Target, a DUF86 domain-containing protein from Methanobrevibacter sp.: MIDKNATESMEQAVCYELRNIIKEHGAFYNSEHEGYAILLEEVEELKESVDVIQRYLSDLWTNIRNNEIKNINLDGIGNWARSAAEEAIQVAAVSEKFLSSVNKNTL

Starting nanobody, numbered sequentially along the chain: QVQLQESGGGLVQAGGSLRLSCAASGSVPSLRSITWYRQAPGKQREWVATMNRHGNTAYASSVEGRFTLSRDNAKNTVYLQMNSLKPEDTAVYYCNLYRGGREYWGQGTQVTVSS

The two are predicted to dock like this:
Amino acid sequence: MIDKNATESMEQAVCYELRNIIKEHGAFYNSEHEGYAILLEEVEELKESVDVIQRYLSDLWTNIRNNEIKNINLDGIGNWARSAAEEAIQVAAVSEKFLSSVNKNTL
Amino acid sequence: QVQLQESGGGLVQAGGSLRLSCAASGSVPSLRSITWYRQAPGKQREWVATMNRHGNTAYASSVEGRFTLSRDNAKNTVYLQMNSLKPEDTAVYYCNLYRGGREYWGQGTQVTVSS
Repeated sequence: MIDKNATESMEQAVCYELRNIIKEHGAFYNSEHEGYAILLEEVEELKESVDVIQRYLSDLWTNIRNNEIKNINLDGIGNWARSAAEEAIQVAAVSEKFLSSVNKNTL
Repeated sequence: QVQLQESGGGLVQAGGSLRLSCAASGSVPSLRSITWYRQAPGKQREWVATMNRHGNTAYASSVEGRFTLSRDNAKNTVYLQMNSLKPEDTAVYYCNLYRGGREYWGQGTQVTVSS
């Protein structure tokens, strides 16, 4: 579990991303179908980043067996882990916008 | 419906260069995330390179520094520039697109590097 201050920083990143999405595209999705489609796209991009990490990890193992550790494997894992974190923030923001879109009809 | 077409393969001497193209047509207007794979005779298909929707790239260590991904969104095409080719690069090269829960493959283009 990461530090409390790091968790708060992550929550601020989600809030900032949500505000940017709202500024560019409005506060609500036009339909549940639109909300689902956007959320699906973000989840698929997160999955792609994880898949790249796994490809680098497999490549790293091959290089370890051959006594040829390459910086590109470790640099790649780190960089794509940061990309995965960014995609996860976008998923959280889109999910929150979708929830708000669903809830606007209950007040 | 998405159709992917690879082109640009051929026969080249070791140390030479080729540029492969992956073009998309049909209902998908752009190539957002593209992965290249290759398969040599008698071997399993192996990952070569990936470009995501943001233009970030990843390369297998066997091709890093020699292969470069790029794209032309106006032509809906992703390119794989292959330099300093080795006989070990001999394979059928495939482009792959994952979108909307579906995986799309091209037919492949043959690359043969003679020693």

All structures below were computed rather than measured, as was every gain, loss or tie.

## Mutant 1: Y98R

Y98R, in CDR3, left the nanobody about as likely to bind, by the model. Tyr98 had packed against the target's Glu44. Arginine instead formed a salt bridge with target Asp51 but lay near the like charges of Lys47 and Arg55, so attraction and repulsion may have cancelled. The starting design remained the current lead.

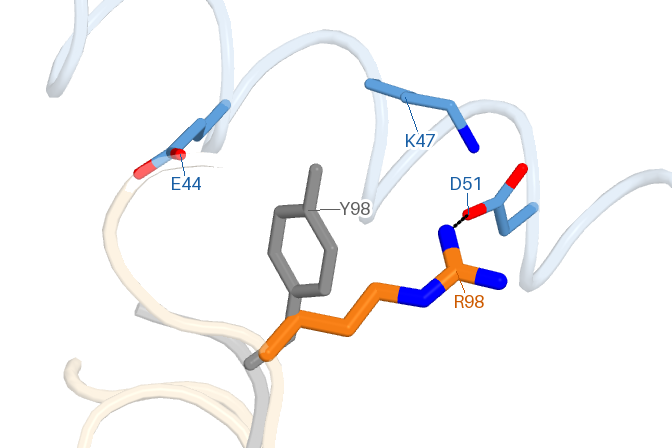
Y98R near target Glu44, Lys47 and Asp51, with the old side chain gray, the new one orange and target residues blue. The close-ups each come from a single predicted structure, whose polar contacts are dashed; the discussion ignores those that don't recur across predictions.

## Mutant 2: Y59F

The model saw no real change in the likelihood of binding with Y59F, in CDR2. Tyr59 had hydrogen-bonded to target Tyr56 through its backbone, whereas phenylalanine only grazed that residue. Neither that bond nor the hydroxyl seemed essential, and the edit was not kept.

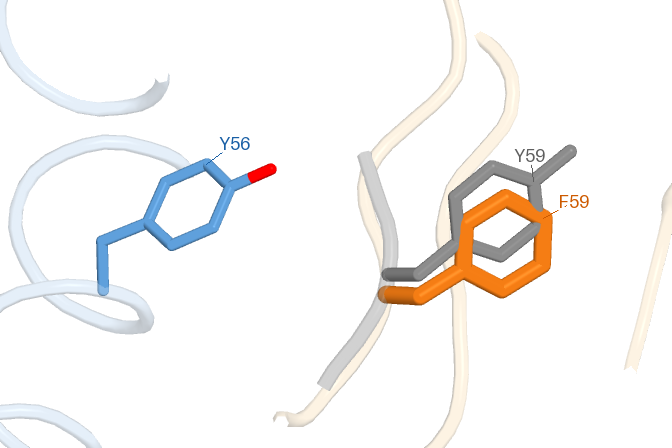
Y59F beside target Tyr56.

## Mutant 3: N56L

With N56L, in CDR2, the model rated the nanobody more likely to bind. Both side chains packed against target Trp80, but nonpolar leucine probably suited the indole ring better than an amide did. Hydrogen bonds also appeared from binder Ser33, Thr35 and Asn52 to target Glu45, Glu48 and Ser83, respectively. This mutant became the current lead.

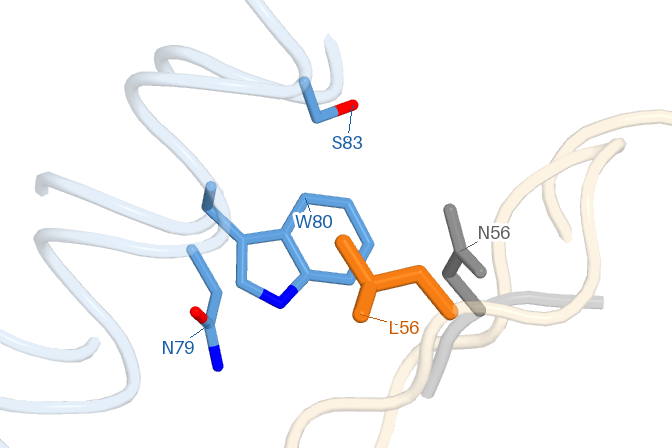
N56L with target Asn79, Trp80 and Ser83.

## Mutant 4: S33A and G101E

Together, S33A in CDR1 and G101E in CDR3 made binding more likely, by the model. Ala33 gave up serine's hydrogen bond to target Glu45 but still packed against Glu48. Glu101 kept glycine's backbone hydrogen bond to target Glu44 and added packing against Leu40.

Elsewhere, binder Arg32 gained a salt bridge and Tyr98 a packing contact, both with target Glu44, while Asn52 lost its bond to target Ser83. This comparison could not divide the credit between the edits, and both entered the current lead.

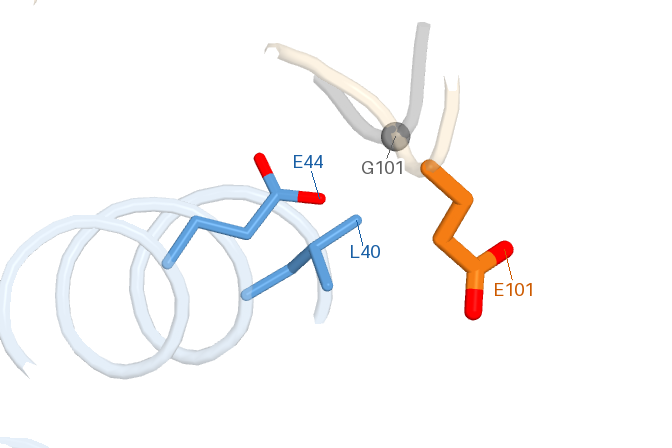
G101E with target Leu40 and Glu44.

## Mutant 5: Y98L

Y98L was less likely to bind than the current lead, by the model. Leucine still packed against target Glu44, and binder Asn52 regained its bond to Ser83, but framework Trp47 lost its packing on target Tyr56. A short, branched side chain may fill this site less well than tyrosine or the long arginine. Tyr98 stayed.

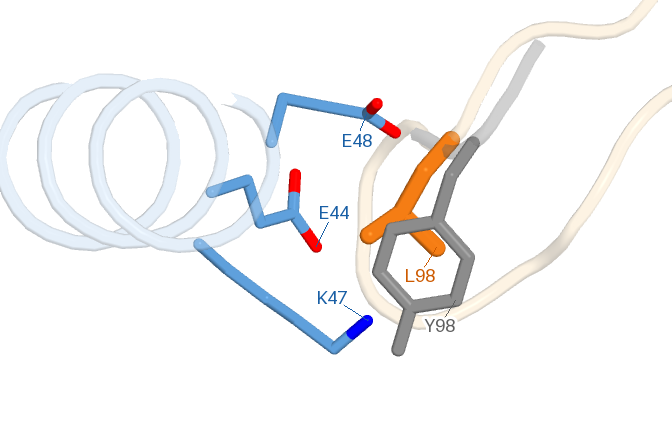
Y98L among target Glu44, Lys47 and Glu48.

## Mutant 6: Y98F

Y98F made little difference to the modelled likelihood of binding. The ring packed against target Glu44 as before, suggesting that the hydroxyl was dispensable. Binder Arg32 lost a salt bridge to target Glu45 at no evident cost. The current lead was unchanged.

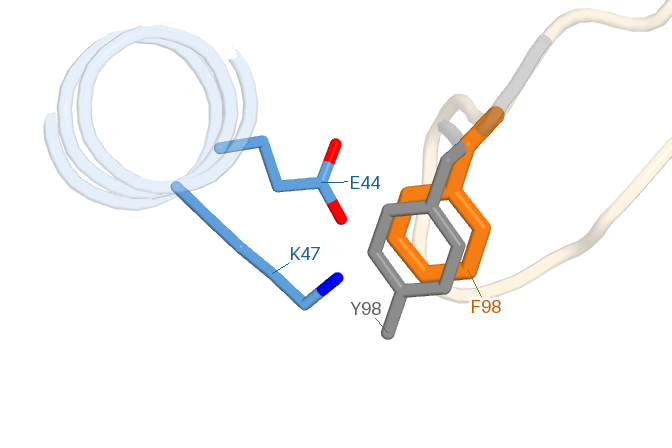
Y98F beside target Glu44 and Lys47.

## Mutant 7: T35I

The model judged T35I, in CDR1, far less likely to bind. Threonine and isoleucine each made only marginal contact with target Arg55, but binder Thr50 lost its hydrogen bond to that arginine. A larger, nonpolar neighbor may have disturbed this polar pairing, though the contacts hardly explained so large a drop. The edit was rejected.

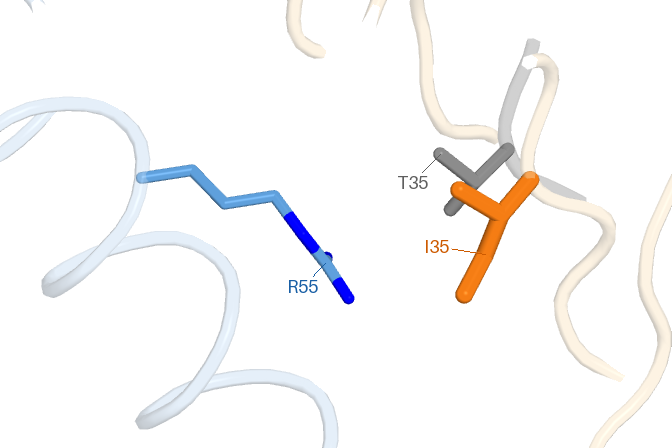
T35I near target Arg55.

## Mutant 8: L56N

Reverting to asparagine with L56N made the nanobody much less likely to bind, by the model. Asn56 still packed against target Trp80, but neighboring Thr57 lost its backbone hydrogen bond to it. Binder Arg32 lost its bridge to target Glu45, and Tyr98 its packing on Glu44.

New contacts from binder Arg53, His54 and Ser61 to target Glu48, Glu45 and Lys70, respectively, did not compensate. Leucine, now favored in both directions, was retained.

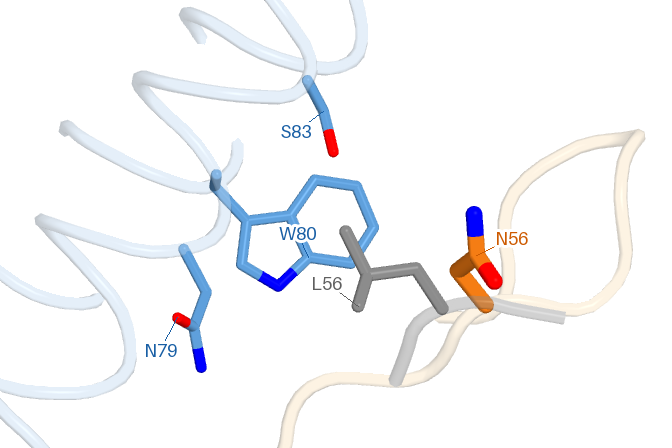
L56N with target Asn79, Trp80 and Ser83.

## Mutant 9: T35W

Binding became less likely with T35W, according to the model. Tryptophan reached well beyond threonine to pack against target Asp51, Val52 and Arg55, and binder Arg53 and Tyr98 gained contacts with target Glu41 and Glu48. However, binder Arg32 and Arg99 lost salt bridges to Glu45 and Glu41.

As with isoleucine, the bond from binder Thr50 to target Arg55 disappeared, hinting that bulk here unsettles nearby contacts. Thr35 stayed.

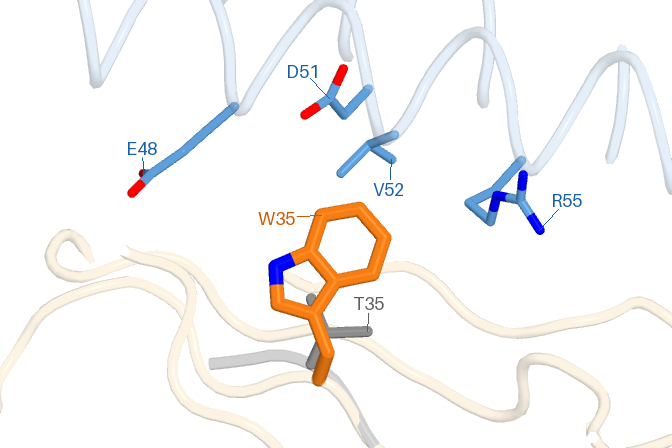
T35W among target Glu48, Asp51, Val52 and Arg55.

## Mutant 10: N52L

N52L, in CDR2, was far less likely to bind, by the model. Leucine kept asparagine's packing on target Trp80 and added Glu48 and Val52, while binder Arg53 gained a bridge to Glu48. Yet binder Thr50 lost its contacts with target Val52 and Arg55, and Thr57 its backbone bond to Trp80. The swap that helped at position 56 may have displaced the loop here, and it was discarded.

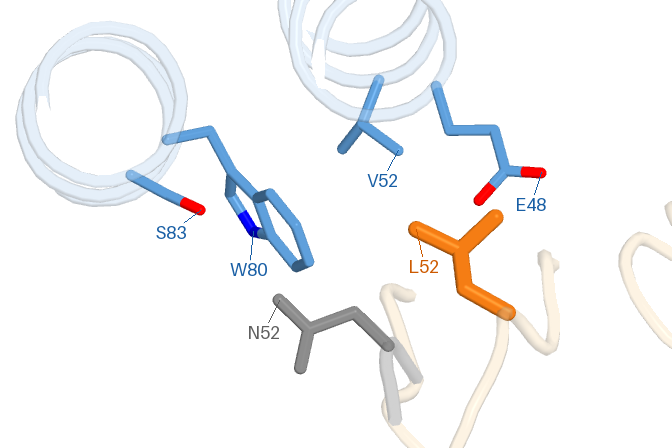
N52L with target Glu48, Val52, Trp80 and Ser83.

## Mutant 11: T50E

By the model, T50E in CDR2 left the nanobody less likely to bind. Glutamate kept the packing on target Val52 and turned threonine's hydrogen bond with Arg55 into a salt bridge, but it also pressed against the like-charged Glu48. That repulsion may have outweighed the bridge. Binder His54 gained a hydrogen bond to target Glu87, and Trp47 lost its packing on Tyr56. Thr50 was kept.

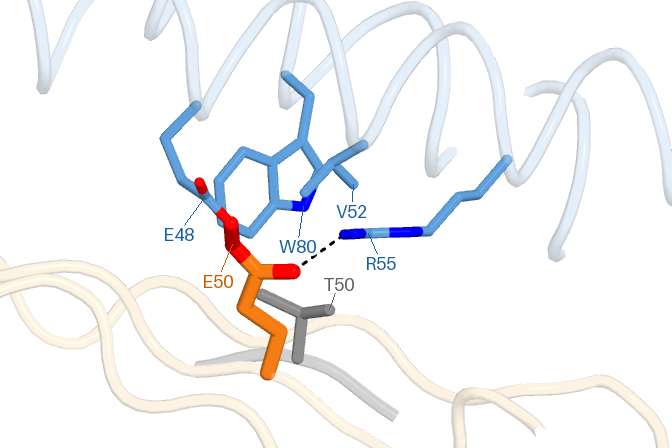
T50E with target Glu48, Val52, Arg55 and Trp80.

## Mutant 12: R53K

R53K, in CDR2, yielded a mutant that the model found more likely to bind. Like arginine, lysine packed against target Glu45 and formed a salt bridge with it, while binder Arg32 lost its own bridge to that glutamate. The contacts did not explain the gain. This mutant became the current lead.

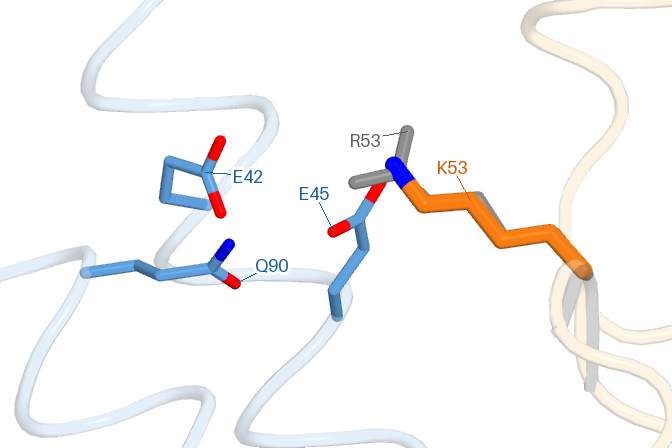
R53K near target Glu42, Glu45 and Gln90.

## Mutant 13: A33S

Restoring serine with A33S made binding less likely, by the model. Alanine had packed against target Glu48 and hydrogen-bonded to it through the backbone. Serine also packed and hydrogen-bonded there, but the bond was no longer a backbone one, which may have suited the loop less well. This single edit showed alanine was preferred in its own right, and Ala33 stayed.

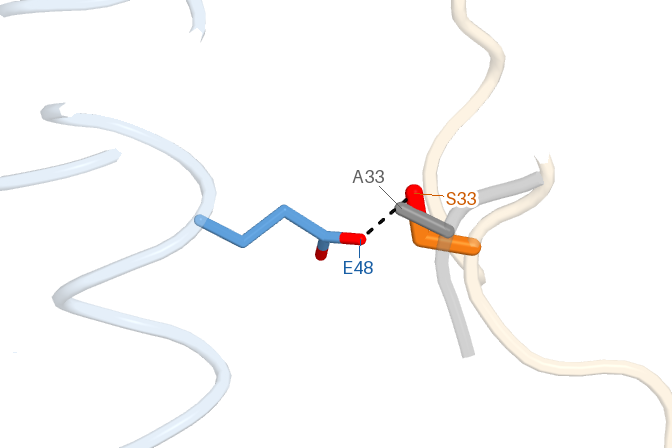
A33S beside target Glu48.

## Mutant 14: A58G

A58G, in CDR2, was about as likely to bind as the current lead, by the model. Alanine had packed against target Tyr56 and Trp80, while glycine scarcely reached either ring. The methyl group apparently contributed little, and the edit was not adopted.

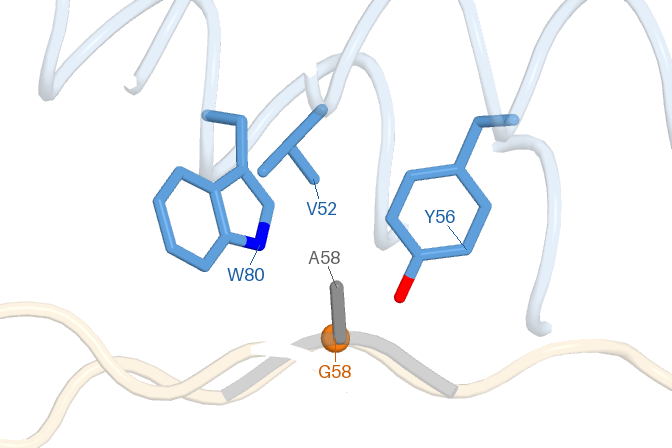
A58G with target Val52, Tyr56 and Trp80.

## Mutant 15: A58F

The model rated A58F far less likely to bind. It could not place the mutant on the target with confidence, so no new contacts could be read. Since alanine and glycine were both tolerated, the space beside target Tyr56 and Trp80 was probably too tight for a phenyl ring. Ala58 remained.

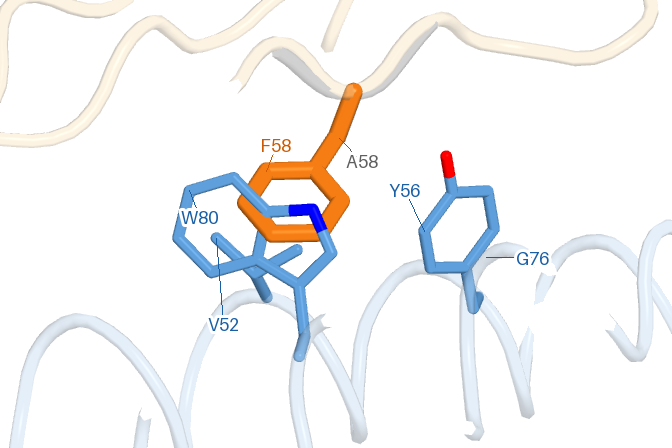
A58F laid onto the earlier design's pose, with target Val52, Tyr56, Gly76 and Trp80.

## Mutant 16: R99D

With R99D, in CDR3, binding was much less likely, by the model. Arginine's salt bridge to target Glu41 vanished, and aspartate only brushed Glu44. Binder Ala33 and Gly100 lost their backbone bonds to target Glu48 and Glu44, and Arg32 its packing on Glu45. Although binder Lys53 picked up a bridge to Glu41, reversing a charge beside this acidic helix probably loosened both CDR1 and CDR3. The edit was dropped.

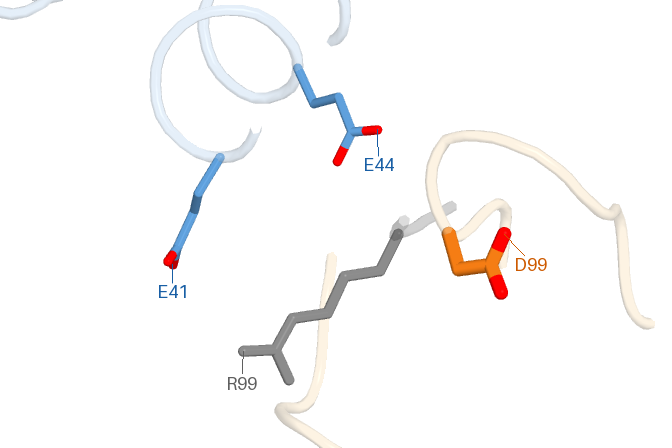
R99D near target Glu41 and Glu44.

## Mutant 17: R32D and Y59F

The combination of R32D in CDR1 and Y59F in CDR2 was less likely to bind, by the model. Arg32 had bridged to target Glu41, Glu44 and Glu48 and packed against Glu44, Glu45 and Glu48. Aspartate lost all of this and sat near the like charge of Glu41. Binder Ala33 also lost its backbone bond to Glu48, and Arg99 its bridge to Glu41.

Phe59 made a backbone hydrogen bond to target Tyr56, which Tyr59 had only grazed. Because Y59F alone had been neutral in the starting design, R32D was the likelier cause, though it was never tested alone. Neither edit was kept.

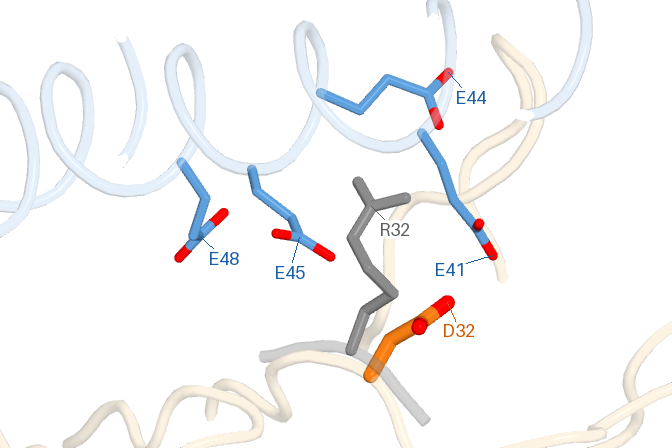
R32D with target Glu41, Glu44, Glu45 and Glu48.

## The final design

Mutant 12 was the best overall, carrying S33A, R53K, N56L and G101E. By the model, it was far more likely to bind than the starting nanobody, and its interface was predicted with confidence.

Final sequence: QVQLQESGGGLVQAGGSLRLSCAASGSVPSLRAITWYRQAPGKQREWVATMNKHGLTAYASSVEGRFTLSRDNAKNTVYLQMNSLKPEDTAVYYCNLYRGEREYWGQGTQVTVSS

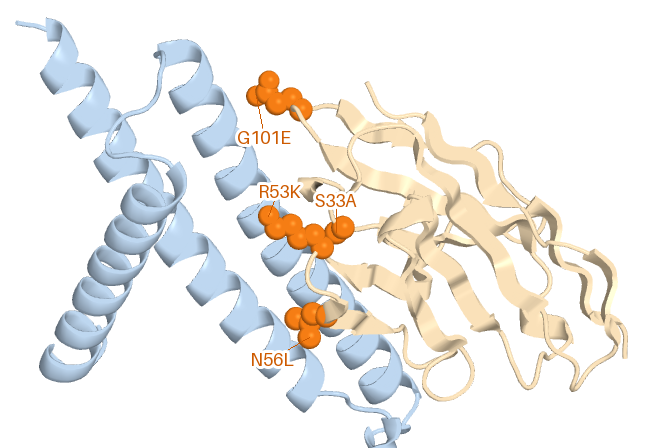
The final complex, with the target pale blue, the binder pale orange and the side chains that differ from the start as orange spheres.

## What the predictions favor

Along the target's acidic stretch of Glu41, Glu44, Glu45 and Glu48, the predictions favored long, positive side chains: arginine at binder positions 32 and 99, and lysine at 53. Backbone hydrogen bonds from Ala33, Gly100 and Glu101 supported them, with Glu101 also packing on target Leu40. Position 98 accepted an aromatic ring or arginine better than leucine.

Around target Trp80 and Tyr56, they favored leucine at binder position 56, asparagine at 52 and a very small residue at 58. Near target Val52 and Arg55, threonine at 35 and 50 beat every replacement tried. The framework also took part, with Tyr37 hydrogen-bonding to target Arg55, Trp47 packing on Arg55 and Tyr56, and Ser61 hydrogen-bonding to Asp59 and Asn63, though none of these was varied.

The edits to avoid were acidic residues at 50, 99 and probably 32, extra bulk at 35 or 58, leucine at 52, and a return to Ser33 or Asn56. Added local contacts did not improve predicted binding when they came at the expense of contacts elsewhere.